# Recognizing a helical surface on a Cro/CI family regulator

A surface that sets aromatic rings beside acids and amides poses two chemical problems at once. A binder must cover the rings with nonpolar groups while leaving their polar neighbours either a partner or access to water. Here the surface belonged to a Cro/CI family transcriptional regulator from Burkholderiales, and the binder was an antibody Fv. All structures and effects on binding were computed by a prediction model, not measured in a laboratory.

Target sequence: MVLFDFTEWCNLAGMDQLKKFLMAMPVTERRAFAARCGTSYAFLRNVVYGQRTPGEKLCVAIWRESGGVVTRQVLRPNDWQDIWPELAQQTEIA

Starting design: VH: QITLKESGPTLVKPTQTLTLTCTFSGFSLSDSYNGVSWIRQPPGKALEWLASITFDDRKLNNPSLKSRLTVTKDTSKNQVVLTMTNMDPVDTATYYCARLTLTGSGFPVLDVWGQGTLVTVSS VL: DIQMTQSPSSLSTSVGDRVTITCRASQGINRYLAWYQQKPGKAPKLLIYAASTLQSGVASRFSGSGSGTDFTFTISSLQPEDVATYFCQQSFGSSLTFGQGTKLEIK

In silico complex, binder last:
């Protein structure tokens, strides 16, 4: 069964970005990354596979510890504008 | 620089199958933020979306045309192919492919378009 | 399926005038609304996305507003090069739907 719409694309893309970031390193480094974010690698796997939504503080930590590779907007595509309104005022480049 | 170009036949007979290829450069469908859409425009008329395909090989089709449309991609060749069956003179239109991309704020847009190819369906 | 009703169908006005074009969605689409400009014989060009965000490289006289079902596109001071057909387009849900277009001409 294929479930897809354009608004769901943001969620799929965000999960894919985090997944690719984590899979580029060995498991020991993934655990270290998760610890630096204040969570466990098991929790990050749940985020990657859509089982859990990361909280606002965790989104900031992932963005910080990934060097900006994984953004807060992609981790919370449905409500980042309400959480970080200052990001909505930035000029977007396509 | 992002570019897309449509290629395929310009004249098709009624009942035949149309196959169009979109060849693009400057972006990749391996990027989860990119896709390609097909849009057509009958002469002097409104734009009509046909189909889209994204990084995840998931496809969306215009529901009024779904039974006639197939869209596929070849990420390594930077190509997307549209197939439309049972062509009729009312399908005469300019056919465009366009980059479908998510903006940094998560809004899908058609930000770069090909020049279009006129396909005439006639005996 | 989400229908986009665009108004007016055509408009003739003078250089320097303010131009307003509206789009109405058949159901709420949040801010998933884009505006395109199409000159004769050319492909459409994206002007505005997310209802009000100006695409990079687009002149500041173009603007958009609205949310939900009612959207407005404005040219603050019409220039000769703005003669074109303008389309709104929604990207909410599982389809892309265009308005029927507004043909803009200069008197």
């Amino acid at each position: 069964m294929v479930l897809f719409d354009f608004t769901e694309w943001c969620n799929l893309a965000g999960m894919d970005q985090l997944k690719k970031f984590l899979m580029a390193m060995p498991v020991t480094e993934r655990r270290a990354f998760a610890a630096r974010c204040g969570t466990s690698y098991a929790f990050l796997r749940n985020v990657v596979y859509g089982q859990r939504t990361p909280g606002e503080k965790l989104c900031v930590a992932i963005w910080r510890e990934s060097g900006g590779v994984v953004t807060r907007q992609v981790l919370r595509p449905n409500d980042w504008q309400d959480i970080w309104p200052e990001l909505a005022q930035q000029t977007e480049i396509a | 620089q992002i570019t897309l170009k449509e290629s395929g036949p310009t004249l098709v007979k009624p009942t035949q199958t149309l196959t169009l290829t979109c060849t693009f450069s400057g972006f990749s469908l391996s990027d989860s933020y990119n896709g390609v859409s097909w849009i057509r425009q009958p002469p002097g008329k409104a734009l009509e979306w046909l189909a889209s395909i994204t990084f995840d090989d998931r496809k969306l089709n215009n529901p009024s045309l779904k039974s006639r449309l197939t869209v596929t991609k070849d990420t390594s060749k930077n190509q997307v192919v549209l197939t439309m069956t049972n062509m009729d003179p009312v399908d005469t239109a300019t056919y465009y492919c366009a980059r479908l991309t998510l903006t940094g704020s998560g809004f899908p847009v058609l930000d770069v378009w090909g020049q279009g190819t006129l396909v005439t369906v006639s005996s | 399926d989400i229908q986009m009703t665009q108004s007016p169908s055509s408009l003739s006005t003078s250089v320097g005038d303010r131009v307003t074009i509206t789009c109405r969605a058949s159901q709420g689409i949040n801010r998933y609304l884009a505006w395109y400009q199409q000159k004769p014989g050319k492909a459409p060009k994206l002007l505005i996305y997310a209802a009000s965000t100006l695409q990079s490289g687009v002149a500041s006289r173009f603007s958009g507003s609205g949310s939900g079902t009612d959207f407005t596109f404005t040219i603050s001071s019409l220039q000769p090069e703005d003669v074109a057909t303008y389309f709104c387009q929604q990207s909410f849900g599982s389809s892309l739907t265009f308005g029927q277009g507004t043909k803009l001409e200069i008197k």

Numbering is sequential along each chain. Antibody residues are marked heavy-chain or light-chain, and unmarked residues belong to the target. Each variant was made from the working design, the best so far, and compared with it.

## The aromatic patch

The first variant combined heavy-chain Phe55Ser/light-chain Tyr49Glu. The phenylalanine had rested against Trp9, Leu12, Ala13 and Asp16, while the framework tyrosine had no consistent target partner. The pair came out behind in the prediction, and the antibody could not be placed reliably. Loss of aromatic packing was a plausible cause, although neither change was tested alone.

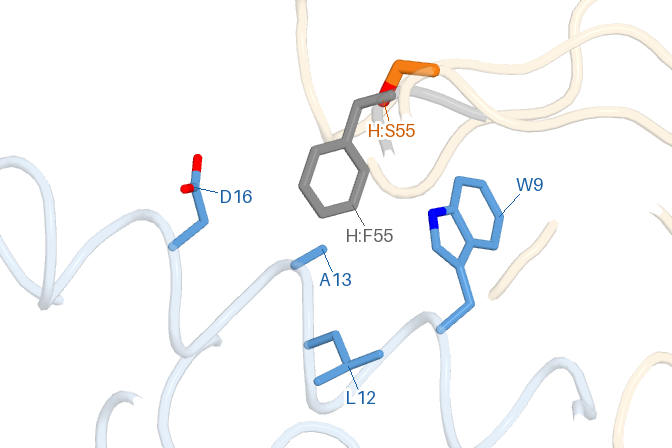
Heavy-chain Phe55Ser is shown with the old side chain gray, the new one orange, and target Trp9, Leu12, Ala13 and Asp16 blue. Throughout, dashed lines are the polar contacts of just the one model drawn; the discussion ignores those that don't recur across predictions.

Heavy-chain Thr103Lys/Pro108Leu replaced a threonine without lasting target contact and a proline lying against Phe6 and Trp9. The prediction put this variant behind. No dependable arrangement emerged; losing the proline's rigidity may have disturbed the loop, but the added charge could also have mattered.

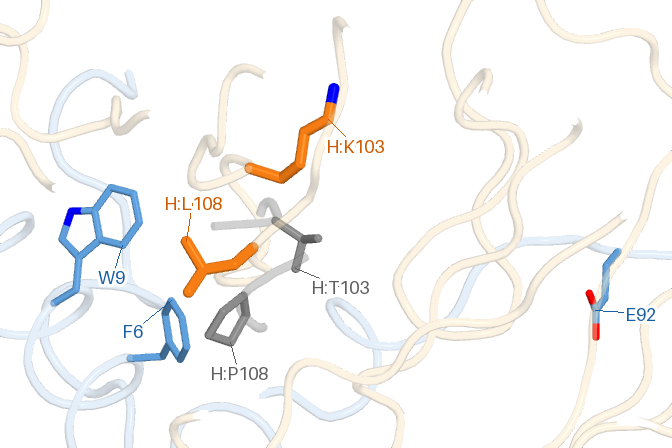
Heavy-chain Thr103Lys/Pro108Leu is shown with Phe6, Trp9 and Glu92.

Heavy-chain Leu60Gly/light-chain Leu96Phe altered two leucines that met Phe6, the first also touching Phe4 and Asp5. This variant fell behind as well, its placement uncertain. A cavity on one side of Phe6, or crowding on another, might have been responsible.

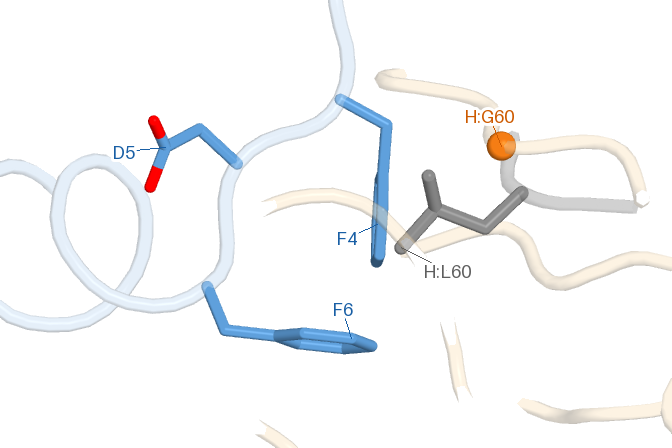
Heavy-chain Leu60Gly appears with Phe4, Asp5 and Phe6.

## The third heavy-chain loop and the light-chain loops

Heavy-chain Ser105Gly removed a small side chain that leaned on Trp80. The variant came out about level and was set aside. Glycine formed a backbone hydrogen bond to Trp80, perhaps offsetting the lost packing.

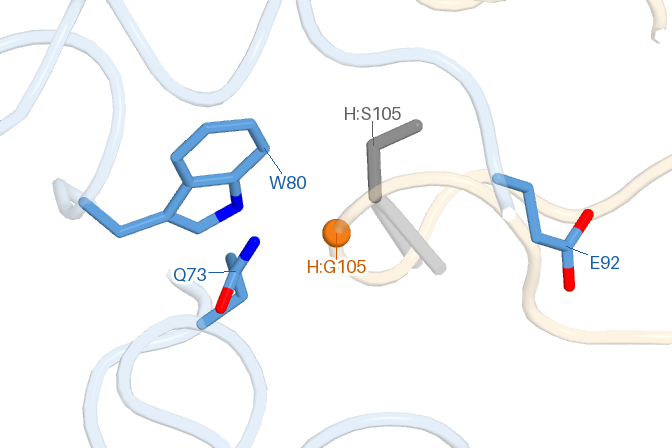
Heavy-chain Ser105Gly appears with Gln73, Trp80 and Glu92.

Light-chain Asn30Lys replaced an asparagine with no stable hold on the target. It came out ahead in the prediction and became the working design. The lysine only grazed Asn78, while heavy-chain Phe107 gained packing against Trp80, suggesting an indirect benefit.

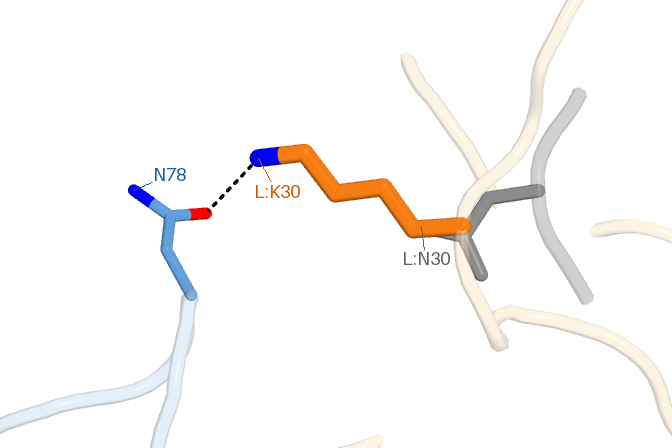
Light-chain Asn30Lys is drawn beside Asn78.

In heavy-chain Leu102Val/light-chain Tyr32Thr, the leucine had covered Trp9 and Cys10, and the tyrosine had brushed Pro77. The prediction was essentially unchanged, and neither change was kept. Valine preserved the packing, and threonine skimmed Gln81. Light-chain Lys30 gained a salt bridge to Asp82, and light-chain Arg31 a backbone hydrogen bond to Gln81. These gains may have been balanced by the separation of heavy-chain Tyr33 from Val74.

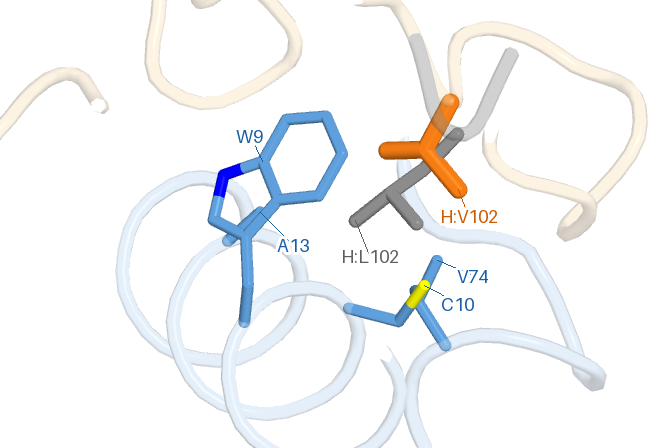
Heavy-chain Leu102Val is shown with Trp9, Cys10, Ala13 and Val74.

Light-chain Ser95Trp enlarged a residue at the fringe of Phe6. It finished roughly even and was dropped. The indole scarcely touched Phe6 either, and packing at Asp5 and Val74 was lost elsewhere, so the bulk apparently found little use.

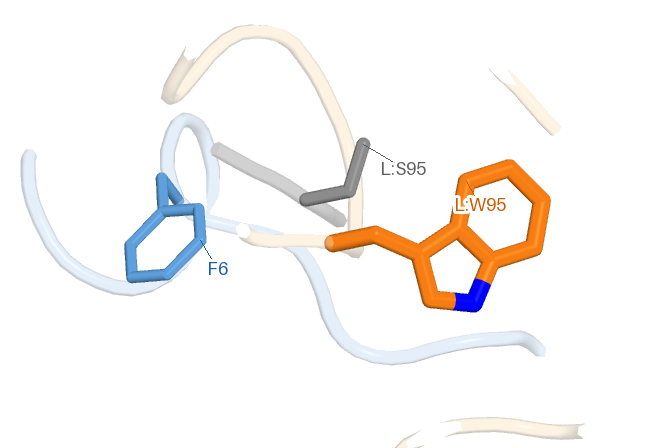
Light-chain Ser95Trp is drawn beside Phe6.

Heavy-chain Gly35Ala/light-chain Tyr32Asn changed residues in glancing contact with Trp9 and Pro77, respectively. The pair moved ahead in the prediction, and both were carried forward. Alanine packed against Trp9, and asparagine hydrogen-bonded to Gln81. Light-chain Lys30 and Arg31 again engaged Asp82 and Gln81, as they had in a level variant. The added methyl or the amide therefore probably contributed, although their effects could not be separated.

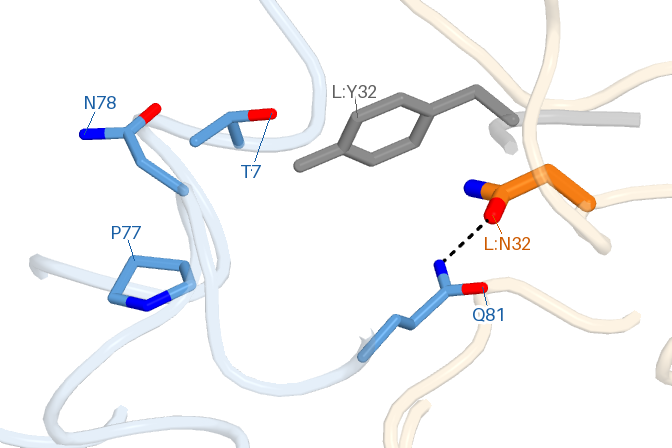
Light-chain Tyr32Asn appears with Thr7, Pro77, Asn78 and Gln81.

## The heavy-chain footprint

Heavy-chain Ser32Gly removed a serine that nestled against Ala13 and Asp16 and hydrogen-bonded to Asp16 and Gln17. The variant came out behind. Glycine retained only the backbone hydrogen bond to Trp9, and heavy-chain Pro108 left Phe6. The small hydroxyl-bearing side chain seemed to suit this partly polar helix face.

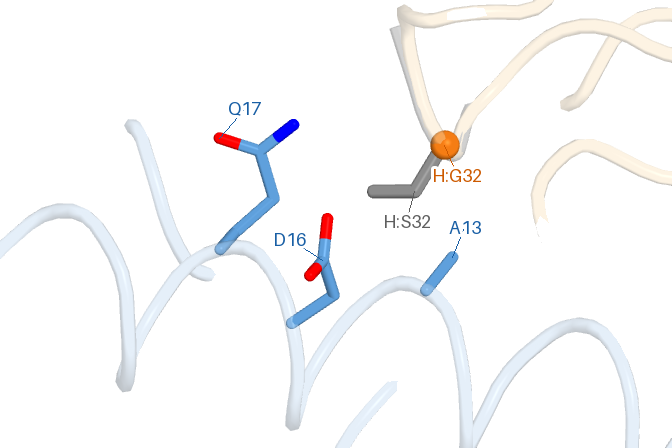
Heavy-chain Ser32Gly is shown with Ala13, Asp16 and Gln17.

Heavy-chain Leu60Arg put a charge where leucine had touched Phe4, Asp5 and Phe6. The prediction left it about level, and it was not adopted. Arginine packed against both rings and hydrogen-bonded to the Phe4 backbone, while heavy-chain Arg58 gained a salt bridge to Glu8. The new side chain's hydrocarbon stem probably stood in for leucine.

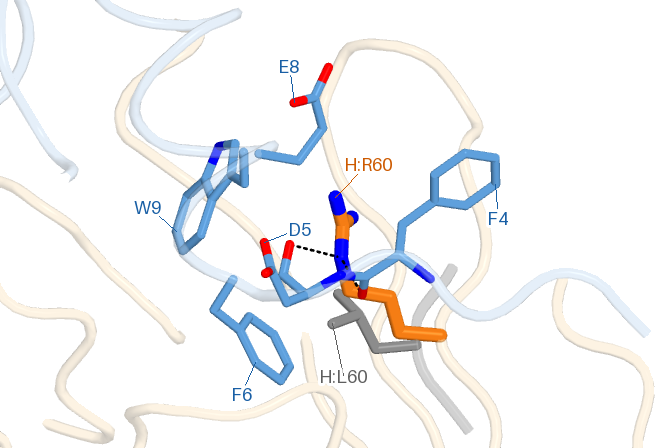
Heavy-chain Leu60Arg appears with Phe4, Asp5, Phe6, Glu8 and Trp9.

Heavy-chain Gly106Gln added a side chain where glycine had lightly touched Cys10, Gln73 and Trp80. It came out neither ahead nor behind, leaving the working design in place. Glutamine hydrogen-bonded to the Cys10 backbone and lay against Val74 and Pro77. The first heavy-chain loop, however, lost hydrogen bonds to Gln17 and Lys20, possibly cancelling the gain.

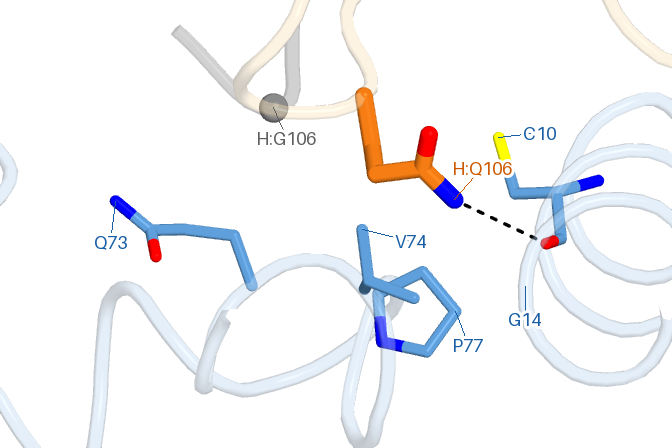
Heavy-chain Gly106Gln is drawn with Cys10, Gln73, Val74 and Pro77.

Heavy-chain Ser32Asp/light-chain Ser91Asn replaced the serine bonded to Trp9, Asp16 and Gln17, along with one that just reached Phe6. This pair came out far behind in the prediction. The aspartate formed a salt bridge to Lys20 but sat against the like charge of Asp16, and the asparagine found no regular partner. Repulsion and lost hydrogen bonds were likely causes, though the light-chain change may have shared the cost.

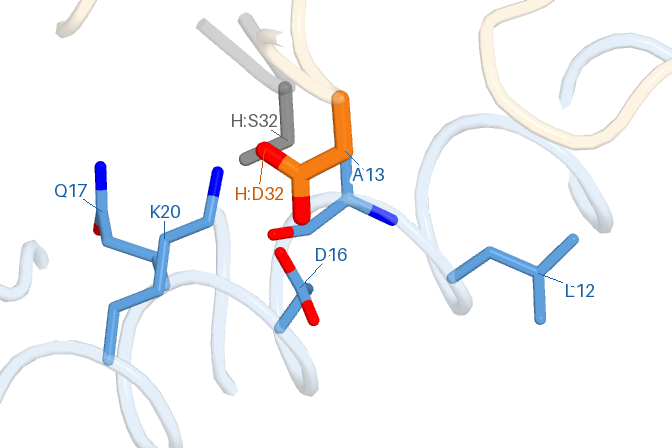
Heavy-chain Ser32Asp is shown with Ala13, Asp16, Gln17 and Lys20.

## The surroundings of Phe6 and Trp9

Heavy-chain Leu102Trp/light-chain Ser95Phe enlarged the leucine on Trp9 and Cys10 and the serine bordering Phe6. The prediction placed the variant behind. Tryptophan reached additionally to Ala13 and Val74, while phenylalanine remained marginal. Heavy-chain Asp31 and Tyr33 lost contacts, suggesting that the indole crowded their loop, though its effect was not isolated.

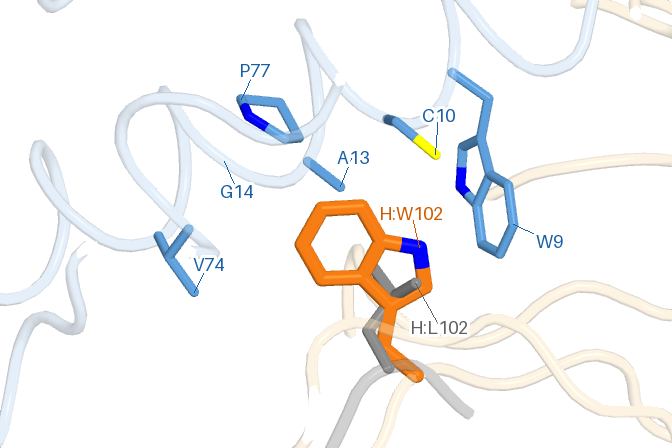
Heavy-chain Leu102Trp appears with Trp9, Cys10, Ala13 and Val74.

Light-chain Ser94Tyr replaced a serine resting on Asp5. The result was about even, and serine was retained. Tyrosine extended the contact to Leu3, perhaps too peripheral a site to matter.

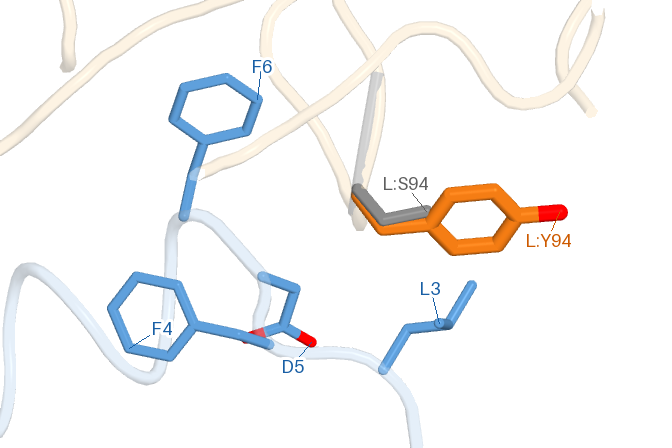
Light-chain Ser94Tyr is drawn with Leu3, Phe4, Asp5 and Phe6.

Heavy-chain Phe55Arg/light-chain Gly93His exchanged the ring over Trp9, Leu12, Ala13 and Asp16 and a glycine hydrogen-bonded to Phe6, backbone to backbone. The pair fell behind in the prediction. Arginine made a salt bridge to Asp16 but gave up the packing, and histidine merely brushed Asp5 and Phe6. The ion pair apparently could not repay the combined losses.

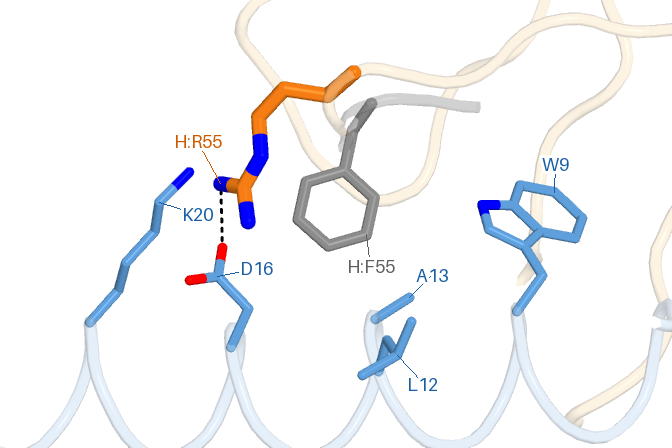
Heavy-chain Phe55Arg is shown with Trp9, Leu12, Ala13, Asp16 and Lys20.

## The first and third heavy-chain loops

Heavy-chain Asp31Ser shortened a residue hydrogen-bonded to Gln17. It came out behind. Serine made no lasting contact, and the second heavy-chain loop traded packing on Phe4 for contacts with Met1 and Leu3. Because the Gln17 bond had also vanished in a level variant, this wider shift may have mattered more.

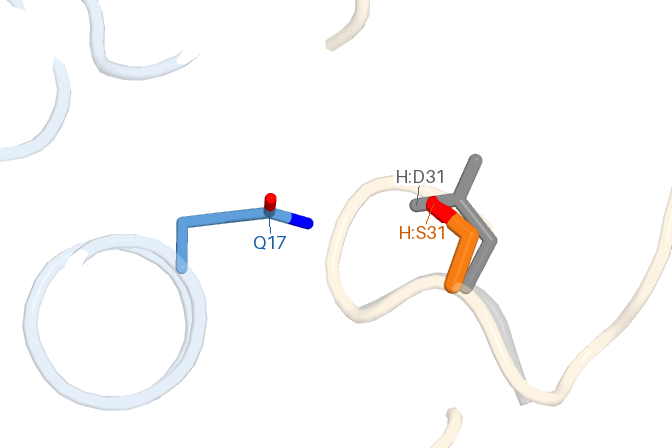
Heavy-chain Asp31Ser is drawn beside Gln17.

Heavy-chain Asn34Ala trimmed a residue that hardly met Trp9. The prediction stayed about level, and the change was not kept. Alanine had no consistent target contact, and heavy-chain Asp31 lost its bond to Gln17. The asparagine side chain seemed dispensable.

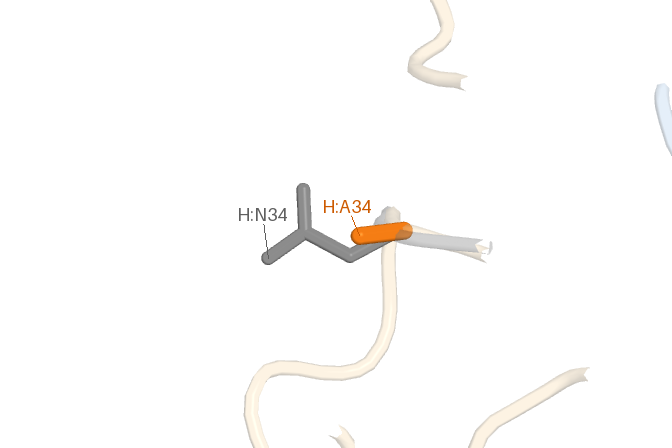
Heavy-chain Asn34Ala is shown with the old binder laid onto the new pose and no target residue near enough to draw.

Heavy-chain Gly106Val revisited the glycine bordering Cys10, Gln73 and Trp80. This variant came out ahead in the prediction and became the working design. Valine settled against Cys10, Gln73, Val74 and Pro77, and heavy-chain Ser105 engaged Trp80. The same hydrogen bonds to Gln17 and Lys20 were lost as with glutamine, so the compact, branched side chain probably fitted this largely nonpolar patch better.

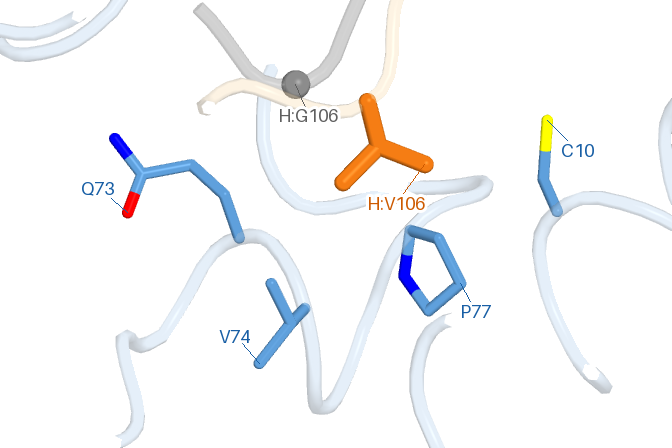
Heavy-chain Gly106Val appears with Cys10, Gln73, Val74 and Pro77.

## The interface as a whole

The best design carried heavy-chain Gly35Ala/Gly106Val and light-chain Asn30Lys/Tyr32Asn. It came out far ahead of the start in the prediction, with a confidently modelled interface.

Final design: VH: QITLKESGPTLVKPTQTLTLTCTFSGFSLSDSYNAVSWIRQPPGKALEWLASITFDDRKLNNPSLKSRLTVTKDTSKNQVVLTMTNMDPVDTATYYCARLTLTGSVFPVLDVWGQGTLVTVSS VL: DIQMTQSPSSLSTSVGDRVTITCRASQGIKRNLAWYQQKPGKAPKLLIYAASTLQSGVASRFSGSGSGTDFTFTISSLQPEDVATYFCQQSFGSSLTFGQGTKLEIK

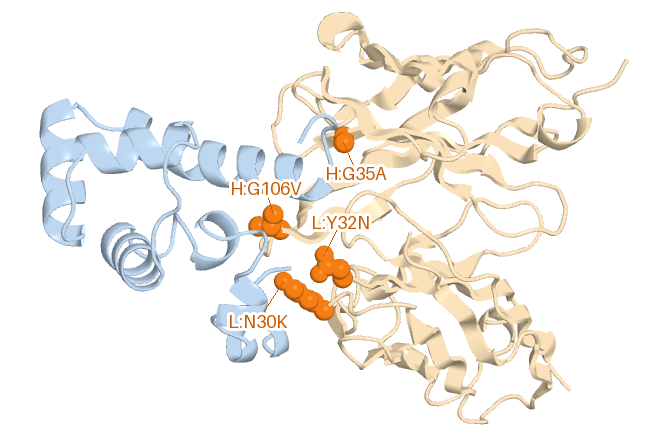
The final complex is shown with the target pale blue, the binder pale orange and side chains differing from the start as orange spheres.

The predictions favored close nonpolar cover for Phe6 and Trp9, supplied chiefly by heavy-chain Ala35, Trp49, Phe55, Leu60, Leu100, Leu102 and Pro108 and light-chain Leu96. Beside this core, a compact hydrophobic side chain at heavy-chain position 106 suited Cys10, Val74 and Pro77.

At the polar edges, they favored a small, neutral hydrogen-bonding residue at heavy-chain position 32, facing Asp16, and aspartate over serine at heavy-chain position 31. The preferred design also set a positive charge at light-chain position 30 against Asp82, and an amide at light-chain position 32 against Gln81.

Extra aromatic bulk at light-chain positions 94 and 95 brought no predicted gain. The changes to avoid, inferred from paired variants, were stripping or overfilling the cover of the aromatic patch, trading its packing for a salt bridge, and placing a negative charge against Asp16.